Scientist: The target is the UPF0358 protein LCA_1078 from Latilactobacillus: MMIKQETIGYMTLKSDAAKIEALLTKQFDALCLSQCPIIEEIIDTQLFGFTKEVDFAKRVRLISDQEGSQLVNELETRINQLYLEIYQTQAQNEVHRN

The starting binder is a nanobody: QVQLVESGGGLVQAGGSLRLSCAVSGRTSNIYAVGWFRQAPGKEREFVAGINLVIGSTYVADSAKGRFTISRDNAKNSVYLQMDSLKPEDTALYYCAASNLVIPNLERLERYVHYWGQGTQVTVSS

Predicted complex (target, then binder):
């Protein structure tokens, strides 16, 4: 991987995804014990925005289609892990809610 | 990788019922949401109903609310669309769709579809 646009573009988008992941992780810890609908909208906004950023980068050939798919898939995987942990925690606390 | 096979379409009179099935096969452990979309000739594809396979919540589009029900059978890796009180305007090609993303807002499922079926025709006659 030698072309300069790909290196800069890919690494920048990867850094943006890491910032989104960090933001969502912090918001999950703070909000999803009592305010899960709010975090759901934050996640949708951040993920959809990132997919549009990646789509732009693909259209201007700053990254390849395969690189774009990889970036989106990696962030989606991290978001799924956060949701599955929260759902598991909520299921374990079911007795205390009723 | 993941395959979606729709069945249950056909010709039915207005007021009748059909049940569509979507069999999900392949690497199904990462499928977290399934939905149904439809497309009538000359129209854009539209969302019909969806189900979150992690928590079991469902969402049905306004055009089908009260008439269509989405459900699942985990033992068969299948998702169903029960369509009652069918109208001629329900005539369309119905697609099953699946996502690798846990989607809290099923209304936005189309944004995150990873796999599409090939569709099953539903035709509702007067």
């Amino acid at each position: 991987m030698m072309i300069k646009q790909e290196t800069i573009g890919y690494m920048t988008l990867k850094s943006d995804a890491a910032k989104i992941e960090a933001l969502l992780t912090k918001q999950f810890d703070a909000l999803c014990l009592s305010q899960c609908p709010i975090i759901e909208e934050i996640i949708d906004t951040q993920l959809f925005g990132f997919t549009k950023e990646v789509d732009f980068a693909k259209r201007v050939r700053l990254i390849s289609d395969q690189e774009g798919s990889q970036l989106v898939n990696e962030l989606e995987t991290r978001i799924n892990q956060l949701y599955l942990e929260i759902y598991q925690t909520q299921a374990q606390n079911e007795v205390h809610r009723n | 990788q993941v395959q979606l096979v729709e069945s249950g379409g056909g010709l039915v009179q207005a007021g009748g019922s059909l049940r569509l099935s979507c069999a999900v096969s392949g690497r199904t452990s990462n499928i977290y949401a399934v939905g149904w979309f439809r497309q009538a000739p000359g129209k854009e594809r539209e969302f019909v109903a969806g189900i979150n396979l992690v928590i079991g919540s469902t969402y049905v589009a306004d055009s089908a609310k009260g008439r269509f029900t989405i459900s699942r059978d985990n033992a068969k890796n299948s998702v169903y669309l029960q369509m009652d009180s069918l109208k001629p305007e329900d005539t369309a090609l119905y697609y099953c769709a699946a996502s690798n993303l846990v989607i809290p807002n099923l209304e936005r499922l189309e944004r995150y579809v990873h796999y599409w079926g090939q569709g099953t025709q539903v035709t509702v006659s007067s």

How does it sit?

Colleague: The structures and outcomes here are all computed predictions, not experimental findings. Numbering runs sequentially along each chain, without an antibody scheme. The binder's CDR3, which includes positions 100 to 114, lies against a helical surface offering acidic Glu40, Glu41, Asp44 and Glu76, hydrophobic Leu47, Phe48 and Tyr83, and polar Asn80. From CDR1, Tyr32 touches target Asn80, while Val54 and Ile55 in CDR2 rest on target Tyr87.

Scientist: The first variant takes Arg111 to Glu and Tyr112 to Val. The arginine forms a salt bridge with target Asp44 and lies against Phe48; the tyrosine hydrogen-bonds to Asp44 and touches Leu47. How do you rate the pair?

Colleague: Very harmful, most likely. No reliable pose emerges. Placing a negative charge beside target Asp44 while removing a hydrogen bond to it is a plausible cause.

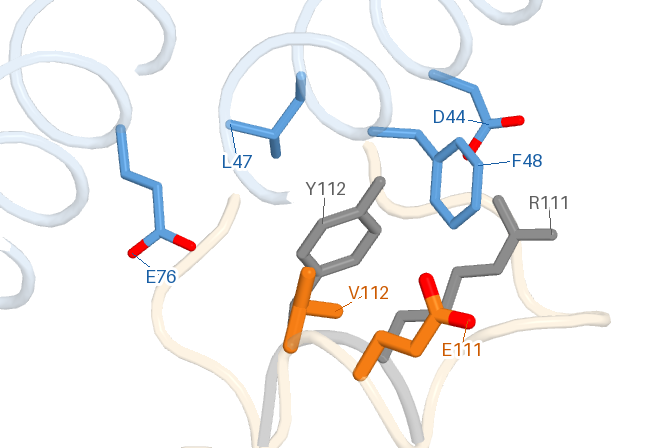
Arg111 to Glu and Tyr112 to Val near Asp44, Leu47 and Phe48, with old side chains gray, new ones orange and target residues blue. Only one of the repeated predictions is pictured each time, with dashes for its possible hydrogen bonds; the text counts only contacts that most of the models share.

Scientist: Pro104 rests on target Glu40 and Tyr83, and Arg108 pairs with Glu41 and Asp44. Would Pro104 to Tyr with Arg108 to Gln help or hurt?

Colleague: Hurt, by the prediction. Tyr104 finds no lasting partner, and Gln108 only grazes target Asp44. Losing the charge or proline's rigidity could be responsible. The starting design remains the baseline.

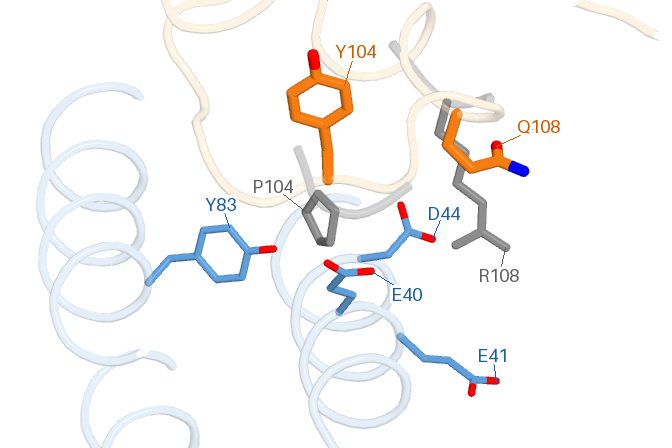
Pro104 to Tyr and Arg108 to Gln near target Glu40, Glu41, Asp44 and Tyr83.

Scientist: Asn100 makes a backbone hydrogen bond to target Asn80, and Tyr112 contacts Asp44 and Leu47. How would Asn100 to Thr with Tyr112 to Arg change the interaction?

Colleague: It is predicted to strengthen, and this becomes the baseline. Thr100 keeps the backbone bond. Arg112 still lies on target Leu47 but trades the Asp44 bond for a salt bridge with Glu76. Arginine's long stem and charged tip seem suited to that mixed patch, though either substitution may contribute.

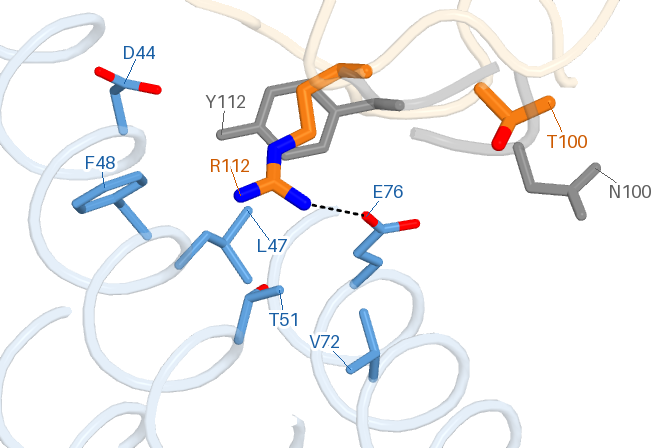
Asn100 to Thr and Tyr112 to Arg near target Asp44, Leu47 and Glu76.

Scientist: Next come Ile55 to Arg and Leu101 to Phe. The isoleucine touches target Tyr87, and the leucine sits against Ile43, Leu47 and Glu76. Is this variant worse than the baseline?

Colleague: No, it is predicted to be better, and both substitutions carry forward. Arg55 keeps target Tyr87 and adds a salt bridge to Glu40. Phe101 extends leucine's contacts to Ile79, probably filling that hydrophobic patch more fully. The binder's Arg112 also gains a hydrogen bond to target Thr51.

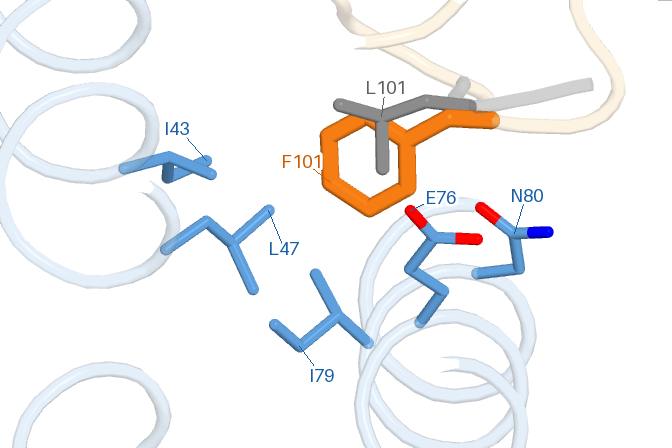
Leu101 to Phe among target Ile43, Leu47, Glu76 and Ile79.

Scientist: Ile103 leans on target Glu40 and Tyr83, while Arg112 engages Leu47, Thr51 and Glu76. What is your rating of Ile103 to Leu with Arg112 to Tyr?

Colleague: Probably harmful. Leu103 keeps its partners and adds target Ile43, but Tyr112 exchanges all of arginine's contacts for a hydrogen bond to Asp44. That makes position 112 the likelier cause.

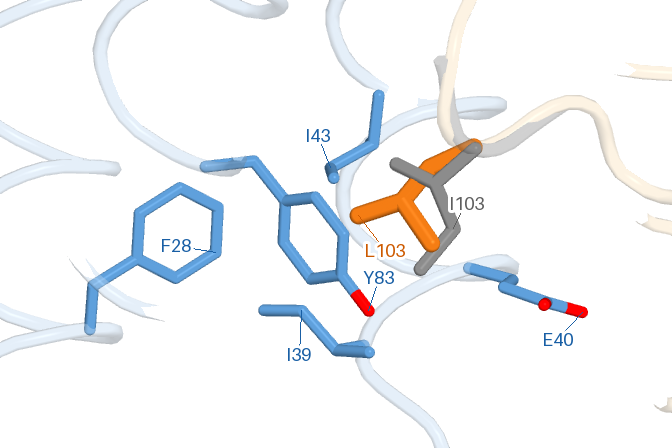
Ile103 to Leu beside target Glu40, Ile43 and Tyr83.

Scientist: Leu106 just brushes target Glu40, and Arg108 pairs with Glu41. Would Leu106 to Phe with Arg108 to Lys help or hurt?

Colleague: Hurt badly, in the model. Neither new residue holds a contact, and the binder's Arg111 loses target Asp44 and Phe48. The disturbance appears to spread along the loop, even with the charge preserved.

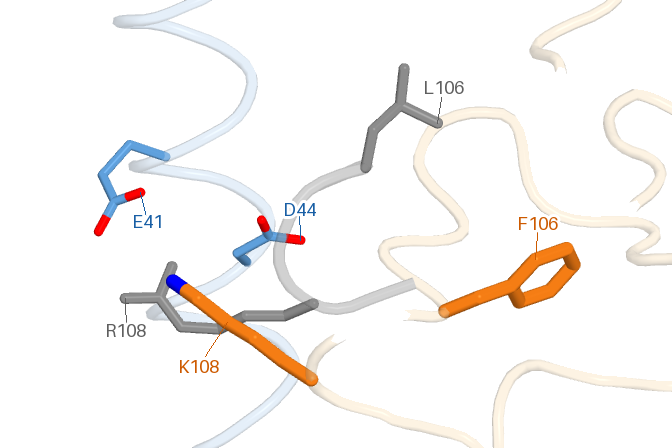
Leu106 to Phe and Arg108 to Lys near target Glu41 and Asp44.

Scientist: Val102 bonds through its backbone to target Asn80 and nestles against Tyr83 and Leu84. Arg112 still spans Leu47, Thr51 and Glu76. What would Val102 to Pro with Arg112 to Lys do?

Colleague: Greatly weaken predicted binding, leaving no dependable pose. Proline restricts the backbone and lacks an amide hydrogen, which might disrupt the bond to target Asn80. Lysine also offers fewer hydrogen-bonding options than arginine.

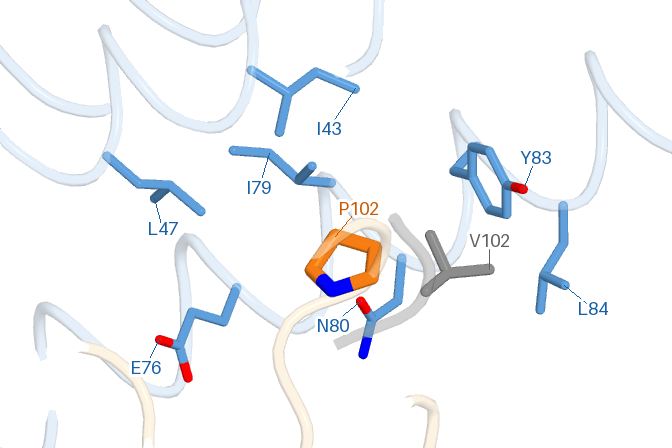
Val102 to Pro near target Asn80, Tyr83 and Leu84.

Scientist: Phe101 covers target Ile43, Leu47, Glu76 and Ile79, and Ile103 touches Glu40 and Tyr83. Is a variant with Phe101 to Ile and Ile103 to Gly worse than the baseline?

Colleague: Yes, it is expected to be worse. Ile101 no longer reaches target Ile43, and Gly103 only skims Glu40. Both are smaller, so they probably bury less hydrophobic surface.

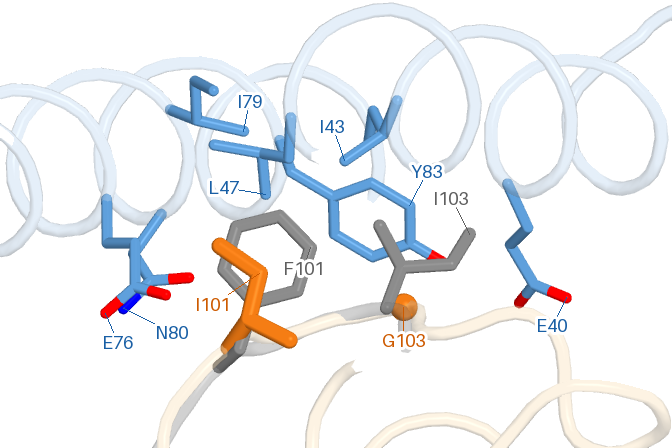
Phe101 to Ile and Ile103 to Gly near target Glu40, Ile43, Leu47 and Tyr83.

Scientist: Arg111 holds target Asp44 and Phe48, and His114 hydrogen-bonds to Glu76. How do you rate Arg111 to Lys with His114 to Arg?

Colleague: Strongly harmful, most likely. Neither replacement keeps a stable contact. Both are positive, which suggests these acidic sites need a particular side-chain geometry beyond charge.

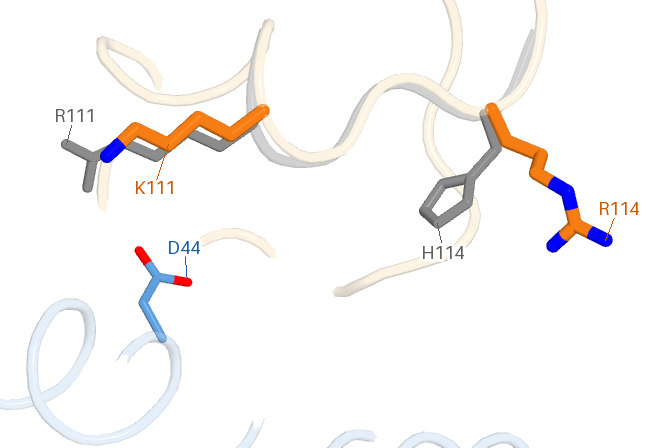
Arg111 to Lys and His114 to Arg with target Asp44, the old binder overlaid on the new pose.

Scientist: Val102 sits against target Asn80, Tyr83 and Leu84, while Glu107 has no regular partner. Would Val102 to Ile with Glu107 to Lys help or hurt?

Colleague: Help, the prediction says, making this the baseline. Ile102 keeps valine's contacts and backbone bond, and Lys107 just grazes target Glu41. The contacts don't explain the gain, although a snugger fit or less repulsion from the acidic surface might.

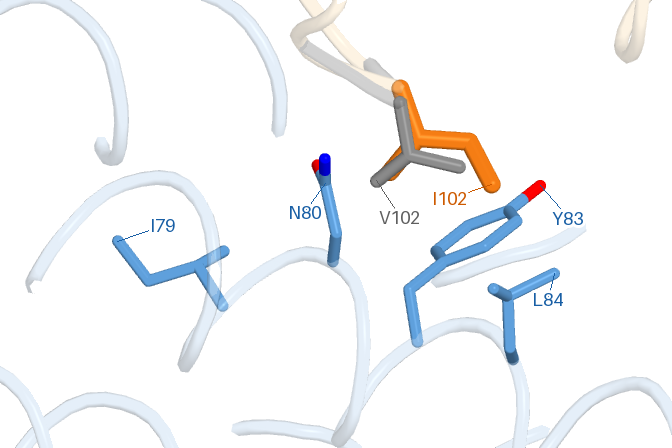
Val102 to Ile beside target Asn80, Tyr83 and Leu84.

Scientist: Thr100 has its backbone bond to target Asn80, and Ile103 now touches Glu40, Ile43 and Tyr83. How would Thr100 to Asn with Ile103 to Gly change things?

Colleague: They should weaken the interaction. Asn100 keeps the bond, but Gly103 loses target Ile43 and hardly reaches the others. The binder's Arg112 also loses target Thr51. As with the earlier glycine, missing bulk is a reasonable suspect.

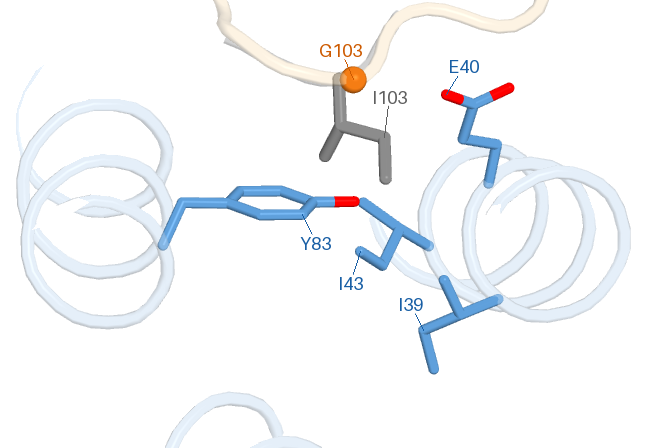
Ile103 to Gly near target Glu40, Ile43 and Tyr83.

Scientist: Arg55 pairs with target Glu40, which Pro104 touches only lightly. Does Arg55 to Ile with Pro104 to Val give a worse variant?

Colleague: Yes, predicted binding is worse. Both new residues merely brush target Glu40, and the binder shifts. The lost salt bridge may have helped position it, as may the proline.

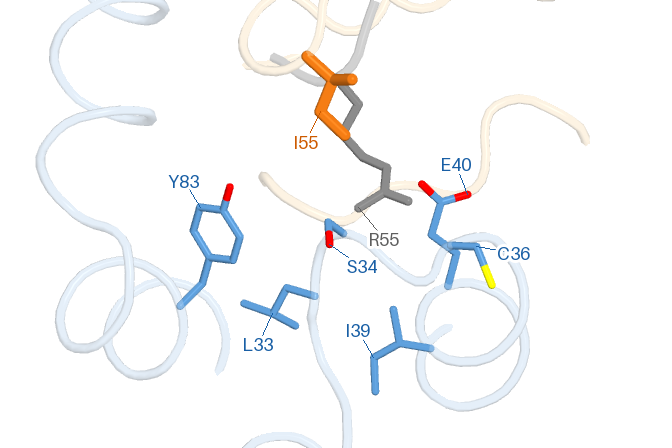
Arg55 to Ile near target Cys36, Ile39 and Glu40.

Scientist: Now rate Arg55 to Gly with Arg111 to Asn. These arginines contact target Glu40 and the Asp44–Phe48 patch, respectively.

Colleague: Very likely harmful, and by a wide margin. Gly55 holds no contact, Asn111 only skims target Phe48 and Glu76, and the pose moves. The binder's Arg108 takes over target Asp44 and Phe48, apparently without making up for the losses.

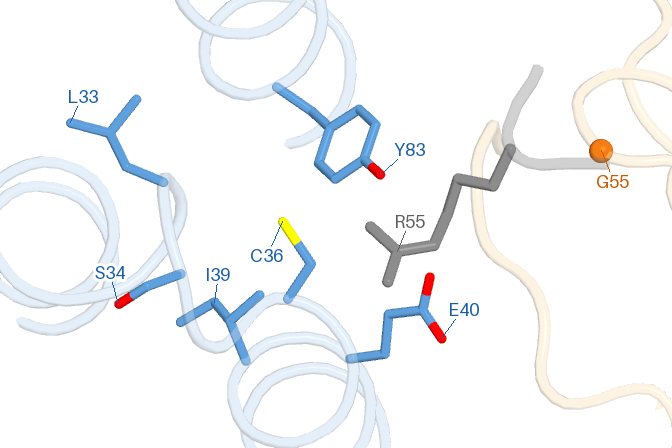
Arg55 to Gly near target Cys36, Ile39 and Glu40.

Scientist: Pro104 and Lys107 make only glancing contact with target Glu40 and Glu41, respectively. Would Pro104 to Leu with Lys107 to Arg help or hurt?

Colleague: Hurt considerably, as modelled. Leu104 still grazes target Glu40, Arg107 has no steady partner, and the binder's Asn105 loses target Asp44. These small changes hardly explain the drop; perhaps proline supports the loop's shape.

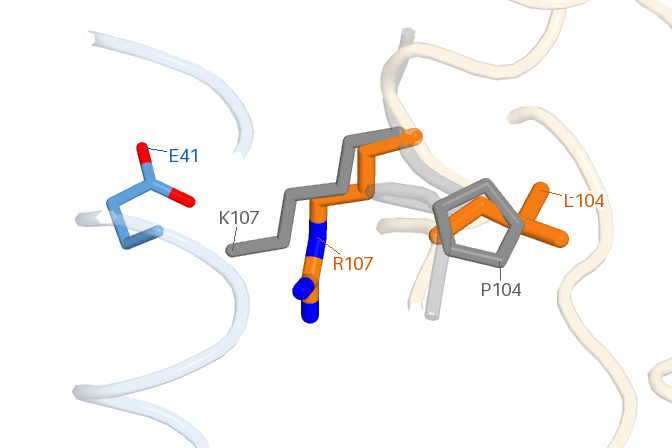
Pro104 to Leu and Lys107 to Arg near target Glu41.

Scientist: Phe101 spans target Ile43, Leu47, Glu76 and Ile79, while Arg108 now only brushes Asp44. How would Phe101 to Ser with Arg108 to Tyr alter the interaction?

Colleague: It is expected to weaken sharply. Tyr108 settles against target Asp44, but Ser101 retains only Glu76, and the binder shifts. Serine is probably too small and polar for the hydrophobic patch.

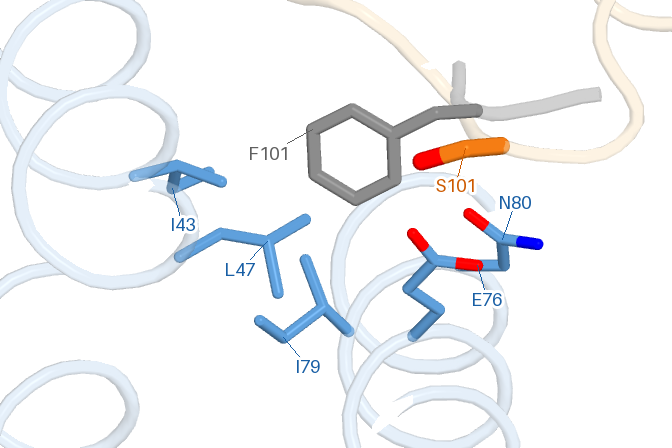
Phe101 to Ser among target Ile43, Leu47, Glu76 and Ile79.

Scientist: Ile102 contacts target Asn80, Tyr83 and Leu84, and His114 bonds to Glu76. Is Ile102 to Trp with His114 to Lys worse than the baseline?

Colleague: Yes, far worse in prediction, with no trustworthy pose. Tryptophan may be too bulky where valine and isoleucine fit, though losing histidine could matter too.

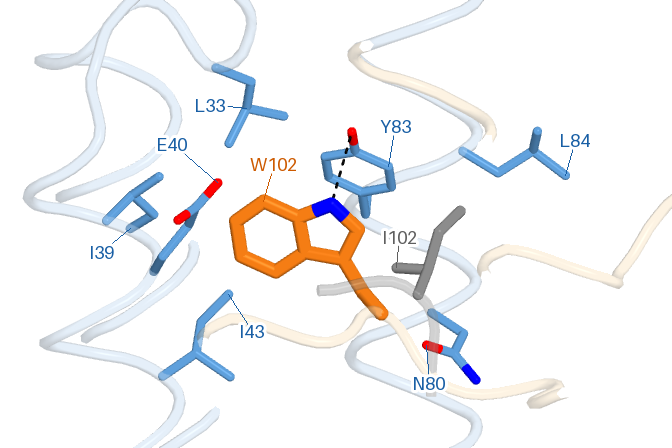
Ile102 to Trp near target Asn80, Tyr83 and Leu84.

Scientist: Arg111 holds target Asp44 and Phe48, and Arg112 holds Leu47, Thr51 and Glu76. How does Arg111 to Leu with Arg112 to Tyr rate?

Colleague: Most likely very harmful. Leu111 keeps target Phe48, and Tyr112 touches Leu47 and hydrogen-bonds to Asp44, but both original salt bridges disappear. Hydrophobic contact seems insufficient here, even with the binder's Arg108 moving onto target Asp44.

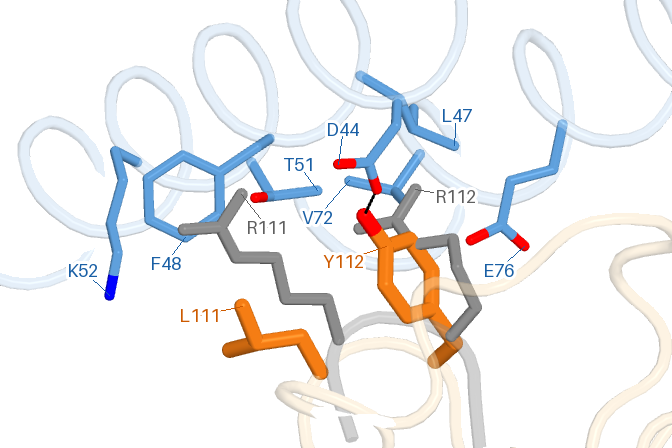
Arg111 to Leu and Arg112 to Tyr near target Asp44, Leu47, Phe48 and Glu76.

Scientist: Ser57 in CDR2 grazes target Glu40, and Phe101 covers Ile43, Leu47, Glu76 and Ile79. Would Ser57 to Pro with Phe101 to Asn help or hurt?

Colleague: Hurt severely, by the prediction, and no convincing pose forms. Polar asparagine probably suits that patch poorly, and proline may distort CDR2.

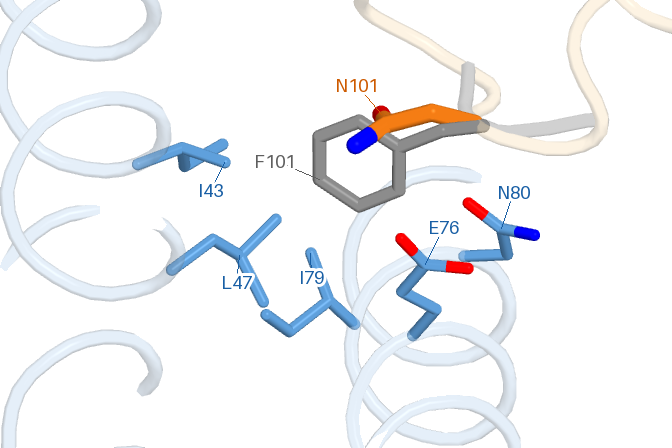
Phe101 to Asn among target Ile43, Leu47, Glu76 and Ile79.

Scientist: Which design comes out best overall?

Colleague: The one carrying Ile55 to Arg, Asn100 to Thr, Leu101 to Phe, Val102 to Ile, Glu107 to Lys and Tyr112 to Arg. It is predicted to bind far better than the start, with a confidently modelled interface: QVQLVESGGGLVQAGGSLRLSCAVSGRTSNIYAVGWFRQAPGKEREFVAGINLVRGSTYVADSAKGRFTISRDNAKNSVYLQMDSLKPEDTALYYCAASTFIIPNLKRLERRVHYWGQGTQVTVSS

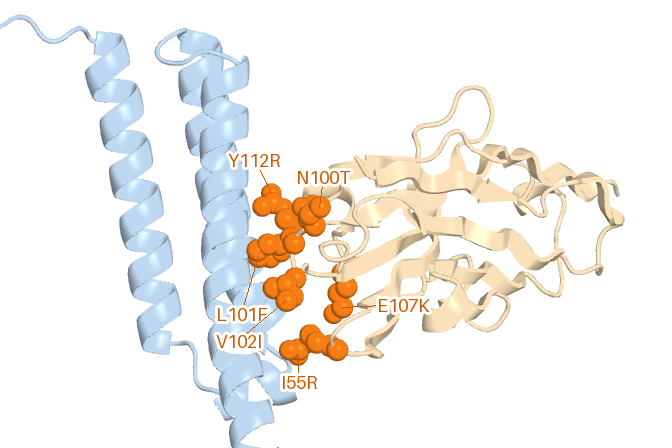
The final complex, with the target pale blue, the binder pale orange and side chains that differ from the start as orange spheres.

Scientist: So what does this target want from a binder?

Colleague: The predictions favor a hydrophobic CDR3 stretch flanked by arginines, although paired substitutions leave individual contributions uncertain. The binder's Phe101 covers target Ile43, Leu47 and Ile79, Ile102 meets Tyr83 and Leu84, and Ile103 meets Ile43 and Tyr83. The backbone at binder positions 100 and 102 bonds to target Asn80. Around this core, the binder's Arg55, Arg111 and Arg112 pair with target Glu40, Asp44 and Glu76, respectively, and His114 also bonds to Glu76.

On the binder, the predictions favor keeping Pro104 and Arg108 despite their light contacts. They argue against small or polar residues at 101, proline or tryptophan at 102, glycine at 103, an acid at 111, and assuming that lysine can stand in for arginine.